# Exploring a nanobody's interface with an acetyltransferase

The target is UDP-N-acetylbacillosamine N-acetyltransferase from Bacillota.

Target sequence: MRLIILGAGGHGKVVADIAKQTGKYKEICFLDDNSLDAEVIGKCYQYLEFQSADTEMYPAFGNNTVRIQWENKLLEAGISLAKIIHPLAYVSPLAEVASGCVIMPYAVVNTGTKIKKACIINIGAMVDHDCILEEGCHLAPGAIVKGENHLPEGMKVDSGEVVPLQYYN

Starting nanobody, numbered sequentially along the chain: QVQLQESGGGLVQAGGSLRLSCAASGTISDFYRSGWYRQAPGKEREFVATIRRSGKINYADSVKGRFTISRDNAKNTVYLQMNSLKPEDTAVYYCAVLESEYSDRWYWGQGTQVTVSS

Predicted starting complex, target first:
């Protein structure tokens, strides 16, 4: 399996490191519009030239709207989105995590929670039971979302914030 | 587990019409995305039309206004109505389905040849 990461900035490099640790990928490459890094094989607009049956892609953009737009573009092309879950993260067997998400080390996704595409569950962030995170949410490092919350599309929960039980419906 | 069977391809003169069908086997009432893709000799496979579970439809610019995608949930079938066909539309046409937003797996049909003569 080959992984192509769109965006060779800080987030993209973190995603590559995590992806290596999953053991799923033989090869990890980047597309980037501005970088001359050796692992950059082309520009983001060339993504269709790199599709194959053995390729997954991930748009490593910090801006939640831009990340959603790229994931929609990739899916429209029939390209498989990467689902990158660090081995030290905990994801309940009763939770559902969409393709196109990144779940960082020591993150927790608990019972009954549904994580829609393009979400980032960052280092040590925790989502308790029966939540729904709509597309493109970002839980920053150490953020806590208590149970039974429905976060709207593109919502960021800042580092160390706690969303109380049933606060978002 | 999902098998896709395309039909309706063939040879047609420029300006003509064809209707492609994609019948799905198994339980498909909840397809996250369905669509049509095509590949001409020596070219990359390209997007033609998609329909989401929500009913949202997208077309490639090259076919907009000439092609219509539709879905019949009762028959587990996705259609592509192709009007005003051009020689540039000559390709193998593939049906594809992404079963769930939680699934990594696209299912692909075997393809059906469409040939548009000038």
């Amino acid at each position: 399996m080959r992984l192509i990461i769109l965006g060779a900035g800080g987030h993209g490099k973190v995603v590559a490191d995590i992806a290596k640790q999953t053991g799923k990928y033989k090869e990890i490459c980047f597309l980037d519009d501005n970088s001359l890094d050796a692992e950059v094989i082309g520009k983001c607009y060339q993504y269709l030239e790199f599709q194959s049956a053995d390729t997954e892609m991930y748009p490593a953009f910090g801006n939640n709207t831009v990340r959603i737009q790229w994931e929609n573009k990739l899916l429209e092309a029939g390209i498989s989105l990467a689902k990158i879950i660090h081995p030290l993260a905990y994801v309940s067997p009763l939770a559902e995590v969409a393709s196109g998400c990144v779940i960082m080390p020591y993150a927790v996704v608990n019972t009954g929670t549904k994580i829609k595409k393009a979400c980032i569950i960052n280092i040590g962030a925790m989502v308790d039971h029966d939540c729904i995170l709509e597309e493109g949410c970002h839980l920053a490092p150490g953020a806590i979302v208590k149970g039974e919350n429905h976060l709207p599309e593109g919502m960021k929960v800042d580092s160390g914030e706690v969303v109380p039980l049933q606060y978002y419906n | 587990q999902v098998q896709l069977q395309e039909s309706g391809g063939g040879l047609v003169q420029a300006g003509g019409s064809l209707r492609l069908s994609c019948a799905a086997s198994g339980t498909i009432s909840d397809f996250y995305r369905s669509g049509w893709y095509r590949q001409a000799p020596g070219k990359e496979r390209e997007f033609v039309a998609t329909i989401r579970r929500s009913g949202k439809i997208n077309y490639a610019d090259s076919v907009k206004g000439r092609f219509t995608i539709s879905r019949d949930n009762a028959k587990n079938t996705v259609y592509l109505q192709m009007n005003s066909l051009k020689p540039e539309d000559t390709a193998v046409y593939y049906c594809a389905v992404l079963e769930s937003e939680y699934s990594d797996r696209w299912y692909w049909g075997q393809g059906t040849q469409v040939t548009v003569s000038s």

Every structure and binding outcome here is a computed prediction, not a measurement.

## 1. Phenylalanine in place of Ser103

The predicted binding outlook for phenylalanine in place of the binder's Ser103 is strongly negative. This CDR3 serine only grazes the target's Ser99, yet the mutant has no reliable docked position. The loop may not tolerate a bulky ring here, though so slight a contact explains little. The starting design remains the incumbent.

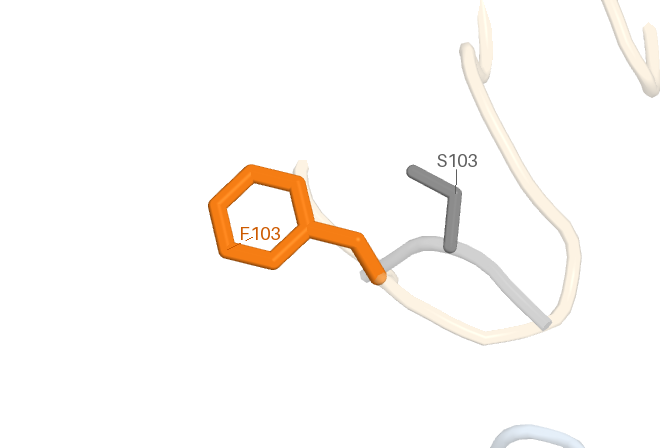
Phenylalanine in place of Ser103, with no target residue near enough to draw; close-ups show the old side chain gray, the new one orange and target residues blue. The close-ups each come from a single predicted structure, whose polar contacts are dashed; the text follows the consensus of the predictions, so the two can differ.

## 2. Aspartate in place of Tyr102

Aspartate in place of Tyr102 yields a much looser predicted binder. The CDR3 tyrosine lies against the target's Glu96, Val97 and Ala98, while its backbone hydrogen-bonds to Lys83. The mutant cannot be placed with confidence, plausibly because it trades a broad ring for a short acid near Glu96.

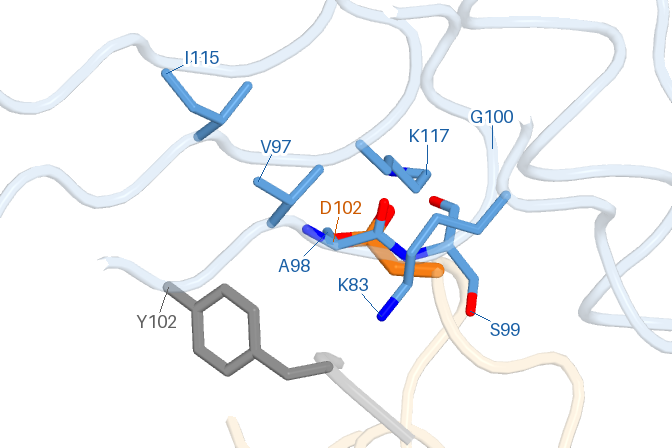
Aspartate in place of Tyr102, laid onto the earlier pose, with target residues including Lys83, Val97 and Ala98.

## 3. Arginine in place of Asp104

As I read the prediction, arginine in place of Asp104 is a loss for binding. The CDR3 aspartate hydrogen-bonds to the target's Ser99 but sits near Glu56, another negative charge. Arginine forms a salt bridge with Glu56, yet loses the Ser99 bond and brings its positive charge close to the target's Lys24. It may just exchange one repulsion for another.

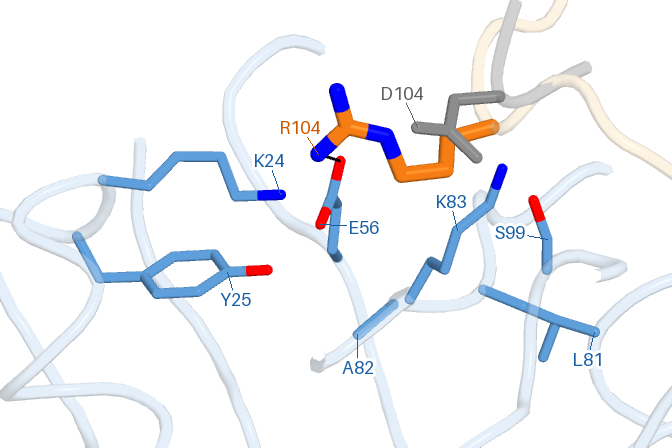
Arginine in place of Asp104, with target residues including Lys24, Glu56 and Lys83.

## 4. Glycine in place of Arg33

Putting glycine in place of Arg33 badly hurts predicted binding. This CDR1 arginine rests on the target's Leu75 and hydrogen-bonds to Asn72, though it also lies near the like-charged Lys117. Glycine keeps no lasting contact, suggesting that the site needs a side chain.

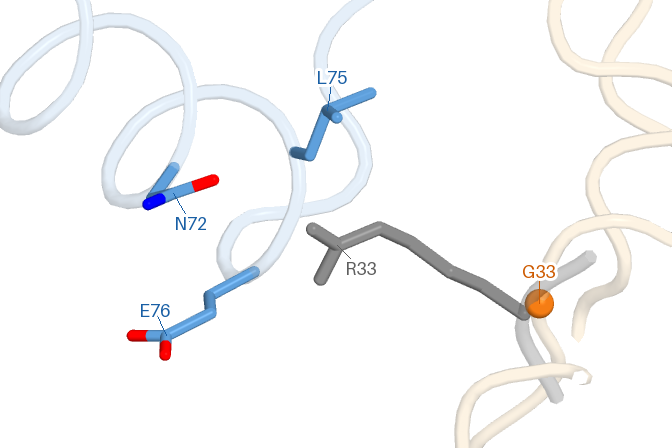
Glycine in place of Arg33, with the target's Asn72, Leu75 and Glu76.

## 5. Threonine in place of Asp104

The computed verdict on threonine in place of Asp104 is beneficial. Threonine keeps the backbone hydrogen bond to the target's Ser80 and offers Glu56 a hydrogen bond where aspartate presented a like charge. That relief seems to outweigh losing the Ser99 bond and, elsewhere, the binder's Asn58 contacts with Glu76. This mutant becomes the incumbent.

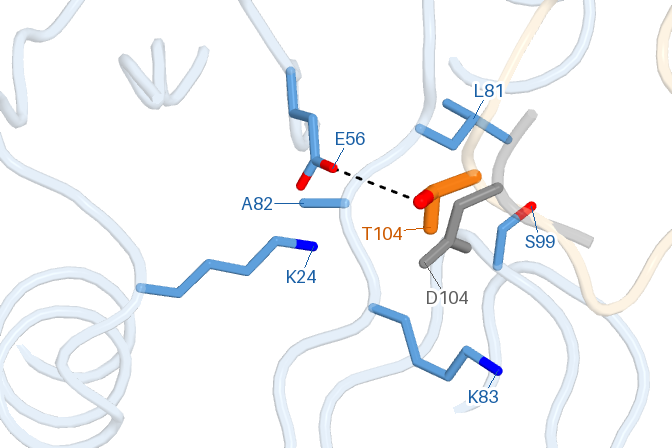
Threonine in place of Asp104, with target residues including Lys24, Glu56 and Ser99.

## 6. Serine in place of Tyr102

Once serine stands in place of Tyr102, affinity is expected to be much lower. The backbone bond to the target's Lys83 survives, but the packing against Glu96, Val97 and Ala98 disappears, and the binder's Arg45 lets go of Gln51. Since serine is uncharged, the missing ring looks costly in itself.

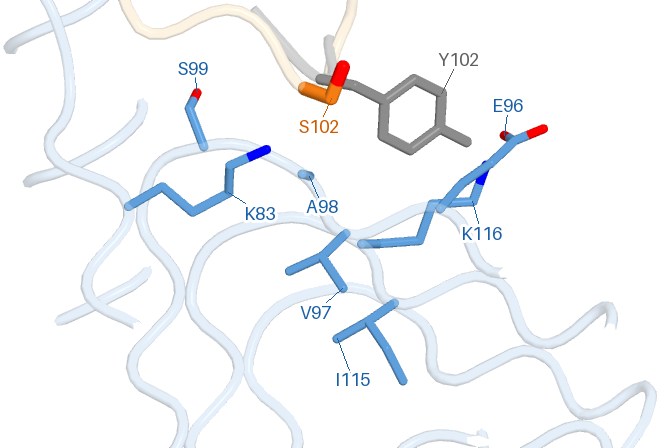
Serine in place of Tyr102, with target residues including Lys83, Glu96, Val97 and Ala98.

## 7. Isoleucine in place of Trp106

With isoleucine in place of Trp106, the modelled outlook is very poor. The CDR3 tryptophan spreads over the target's Leu75, Gly78 and Ser80 and hydrogen-bonds to the backbone of Ile79. The mutant finds no dependable binding arrangement. Isoleucine is hydrophobic too, but probably lacks the flat face to cover this stretch.

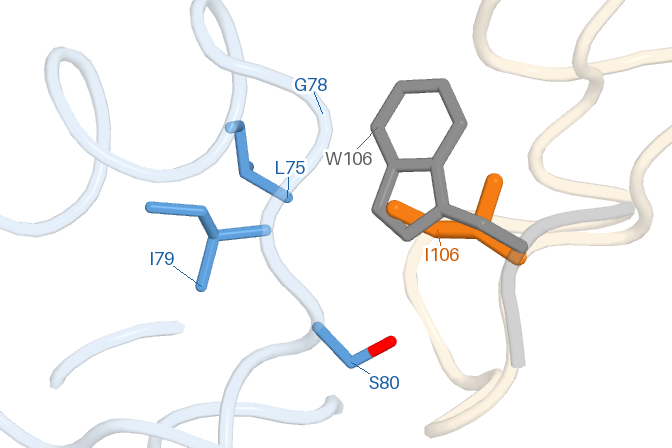
Isoleucine in place of Trp106, with the target's Leu75, Gly78, Ile79 and Ser80.

## 8. Phenylalanine in place of Trp106

Phenylalanine in place of Trp106 gives a looser predicted binder, though the drop is smaller than with isoleucine. Its ring covers the same patch but has no NH to donate to the backbone of the target's Ile79. The binder's Arg33, Thr50 and Asn58 gain polar contacts with Glu76, apparently without making up the difference. I infer that both the aromatic face and its hydrogen bond matter.

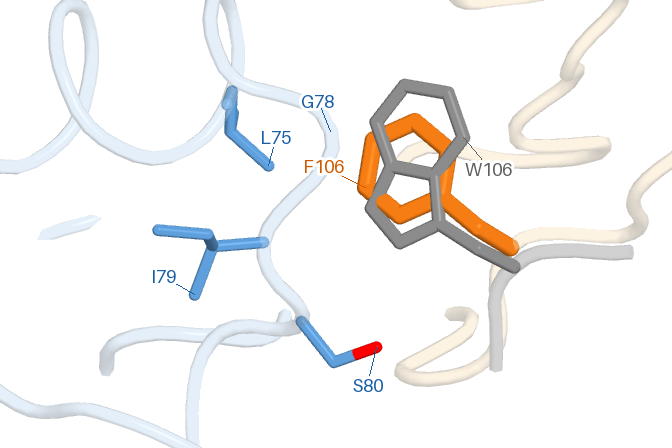
Phenylalanine in place of Trp106, with the target's Leu75, Gly78, Ile79 and Ser80.

## 9. Aspartate in place of Arg33

The way I see it, aspartate in place of Arg33 is a heavy loss for predicted binding. In the incumbent, the arginine simply leans on the target's Leu75. With aspartate, the docking becomes uncertain. A short acid is probably a poor partner for leucine, especially with the target's Glu76 next door.

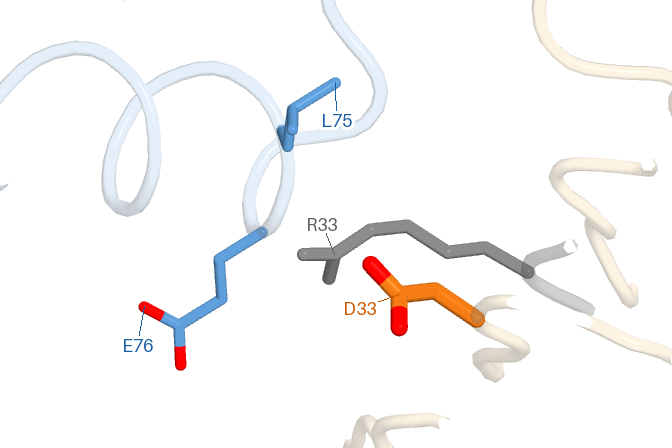
Aspartate in place of Arg33, with the target's Leu75 and Glu76.

## 10. Proline in place of Arg105

The change to proline in place of Arg105 is about neutral for predicted binding. Either CDR3 residue only brushes the target's Ser80, so this side chain seems to contribute little. The binder's Asn58 gains a hydrogen bond to Glu76 and Trp106 picks up contact with Ile79, but the incumbent stays.

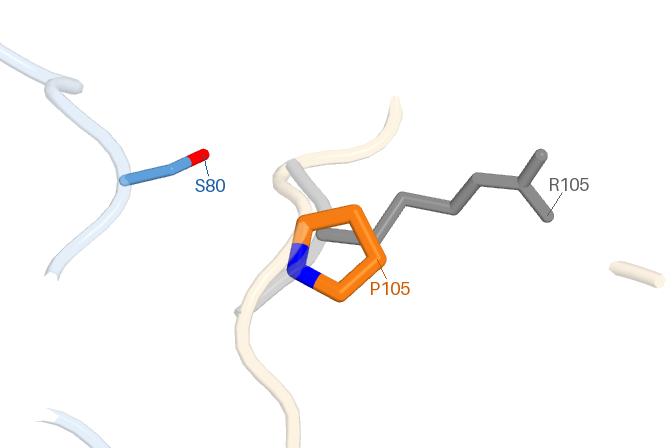
Proline in place of Arg105, with the target's Ser80.

## 11. Arginine in place of Tyr102

For arginine in place of Tyr102, the computed verdict is severely detrimental. Arginine keeps the backbone bond to the target's Lys83 and still touches Glu96, but leaves Val97 and Ala98. A long, flexible chain seems no substitute for the ring, even with a charge opposite to that of Glu96.

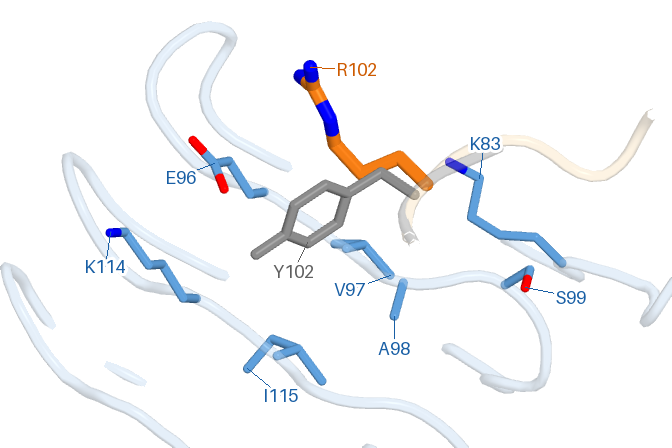
Arginine in place of Tyr102, with target residues including Lys83, Glu96, Val97 and Ala98.

## 12. Leucine in place of Glu101

Once leucine is in place of Glu101, predicted affinity falls steeply. The CDR3 glutamate forms a salt bridge with the target's Lys116, and its backbone hydrogen-bonds to that of Ser99. The mutant has no trustworthy bound position. Leucine cannot pair with lysine's charge, so the salt bridge may help anchor the loop.

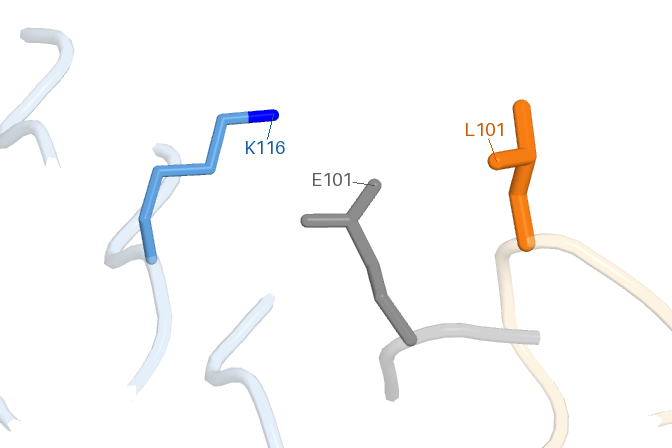
Leucine in place of Glu101, laid onto the earlier pose, with the target's Lys116.

## 13. Isoleucine in place of Arg33

The predicted outlook for isoleucine in place of Arg33 is positive. Both residues sit against the target's Leu75, so no new contact explains the gain, and the binder's Arg45 even loses a hydrogen bond to Gln51. A compact hydrophobic side chain probably suits leucine better than a charged one, while supplying the surface glycine lacks. This mutant, which retains Thr104, is the new incumbent.

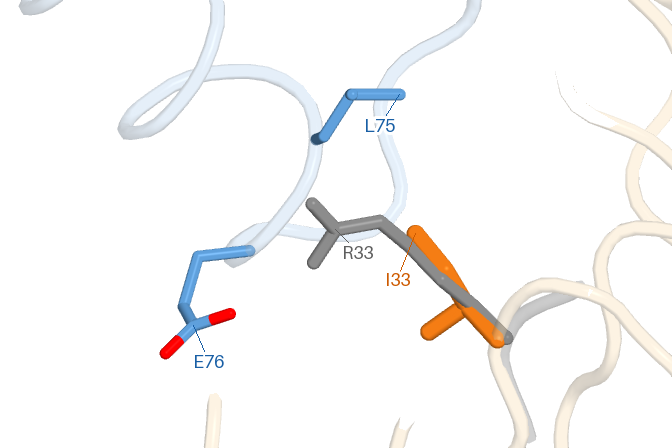
Isoleucine in place of Arg33, with the target's Leu75 and Glu76.

## 14. Arginine in place of Thr104

Arginine in place of Thr104, applied to this incumbent, yields a looser predicted binder. A salt bridge replaces threonine's hydrogen bond to the target's Glu56, but arginine again approaches Lys24 and presses against Lys83. With lysines so close, a long positive side chain appears to cost more than it earns.

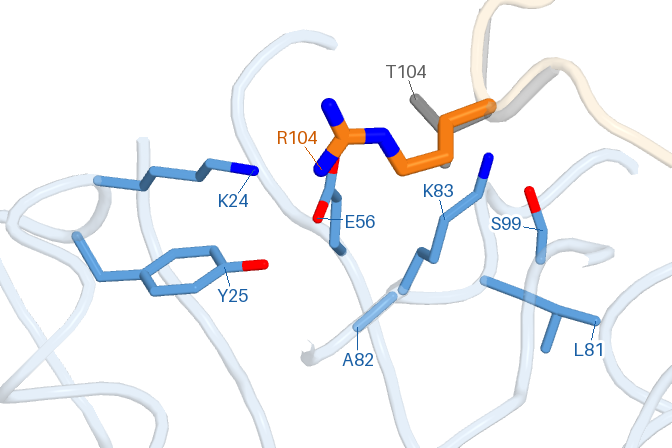
Arginine in place of Thr104, with target residues including Lys24, Glu56 and Lys83.

## 15. Tyrosine in place of Thr50

To my eye, tyrosine in place of Thr50 is a non-event for predicted binding. The CDR2 threonine hydrogen-bonds to the target's Glu76, whereas tyrosine rests against it, and the binder's Arg52 ends up near the like-charged Lys117. These effects may be small or may cancel. The incumbent keeps its threonine.

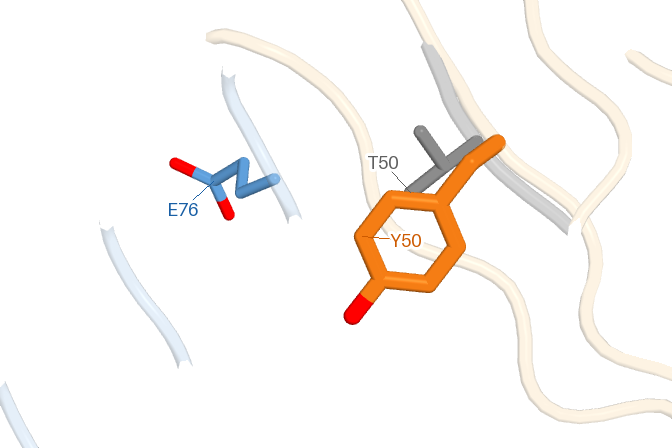
Tyrosine in place of Thr50, with the target's Glu76.

## 16. Histidine in place of Tyr102

Putting histidine in place of Tyr102 hurts modelled binding, though less than the earlier changes here. It holds the backbone bond to the target's Lys83 and the contact with Glu96, but misses Val97 and Ala98. Arginine keeps those same contacts and fares worse, so ring shape may count for something.

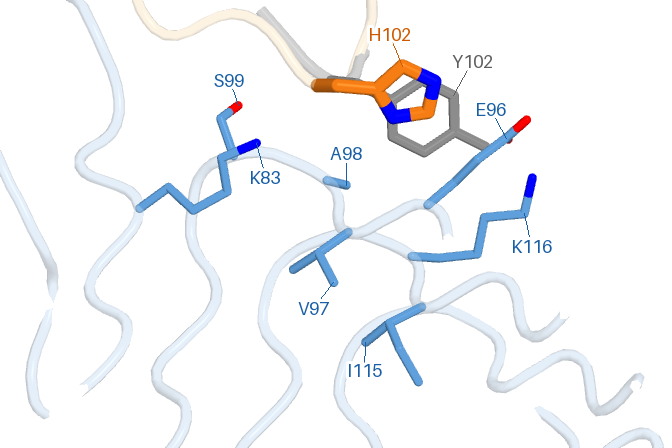
Histidine in place of Tyr102, with target residues including Lys83, Glu96, Val97 and Ala98.

## 17. Serine in place of Thr104

The computed verdict on serine in place of Thr104 is inconsequential. Serine keeps the backbone bond to the target's Ser80, but gives up Glu56 and hydrogen-bonds to the backbone of Leu81. The Glu56 bond thus looks dispensable, and being small, polar and uncharged may be what matters. The incumbent stays.

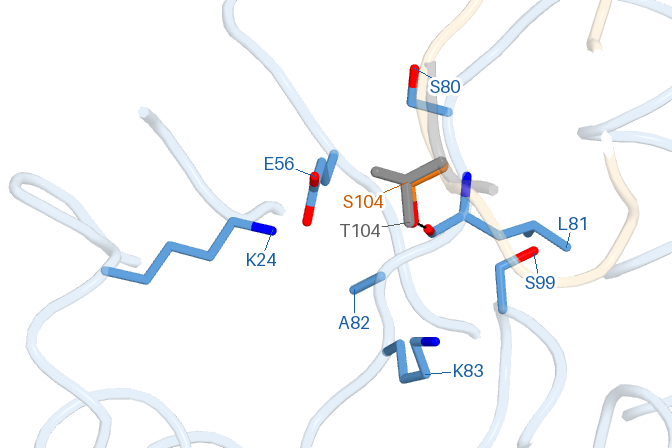
Serine in place of Thr104, with target residues including Glu56, Ser80 and Leu81.

## What this target wants

The best design is mutant 13, with threonine in place of Asp104 and isoleucine in place of Arg33. Its interface is confidently modelled, and it is predicted to bind far better than the start.

Final sequence: QVQLQESGGGLVQAGGSLRLSCAASGTISDFYISGWYRQAPGKEREFVATIRRSGKINYADSVKGRFTISRDNAKNTVYLQMNSLKPEDTAVYYCAVLESEYSTRWYWGQGTQVTVSS

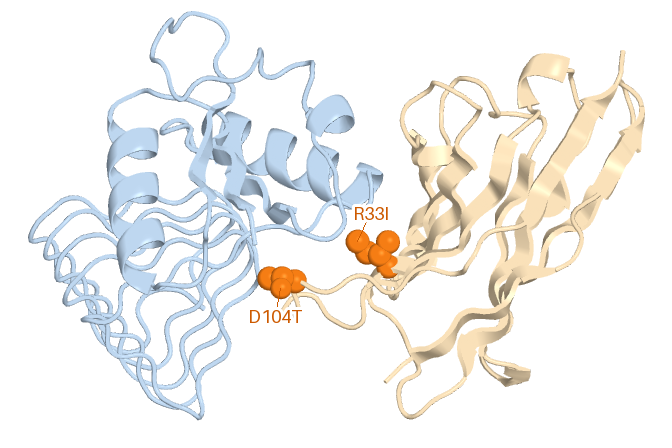
The final complex, with the target pale blue, the binder pale orange and the changed side chains as orange spheres.

The predictions favor keeping the binder's CDR3 anchors: Tyr102 against the target's Glu96, Val97 and Ala98, Trp106 across Leu75, Gly78 and Ser80 with its bond to Ile79, and Glu101 paired with Lys116. They also favor a hydrophobic side chain at binder position 33, facing Leu75, and a small neutral hydroxyl residue at 104, near Glu56 and Lys24.

Around these, the binder's Tyr37, Phe47, Thr50, Arg52 and Asn58 gather at the target's Glu76, while Glu44 and Arg45 reach Glu49 and Gln51. Of that group only position 50 is tested, and it tolerates tyrosine, much as 105 tolerates proline.

The predictions argue against shrinking or replacing the rings at binder positions 102 and 106, removing the acid at 101, placing either charge at 104, putting phenylalanine at 103, or using glycine or aspartate at 33.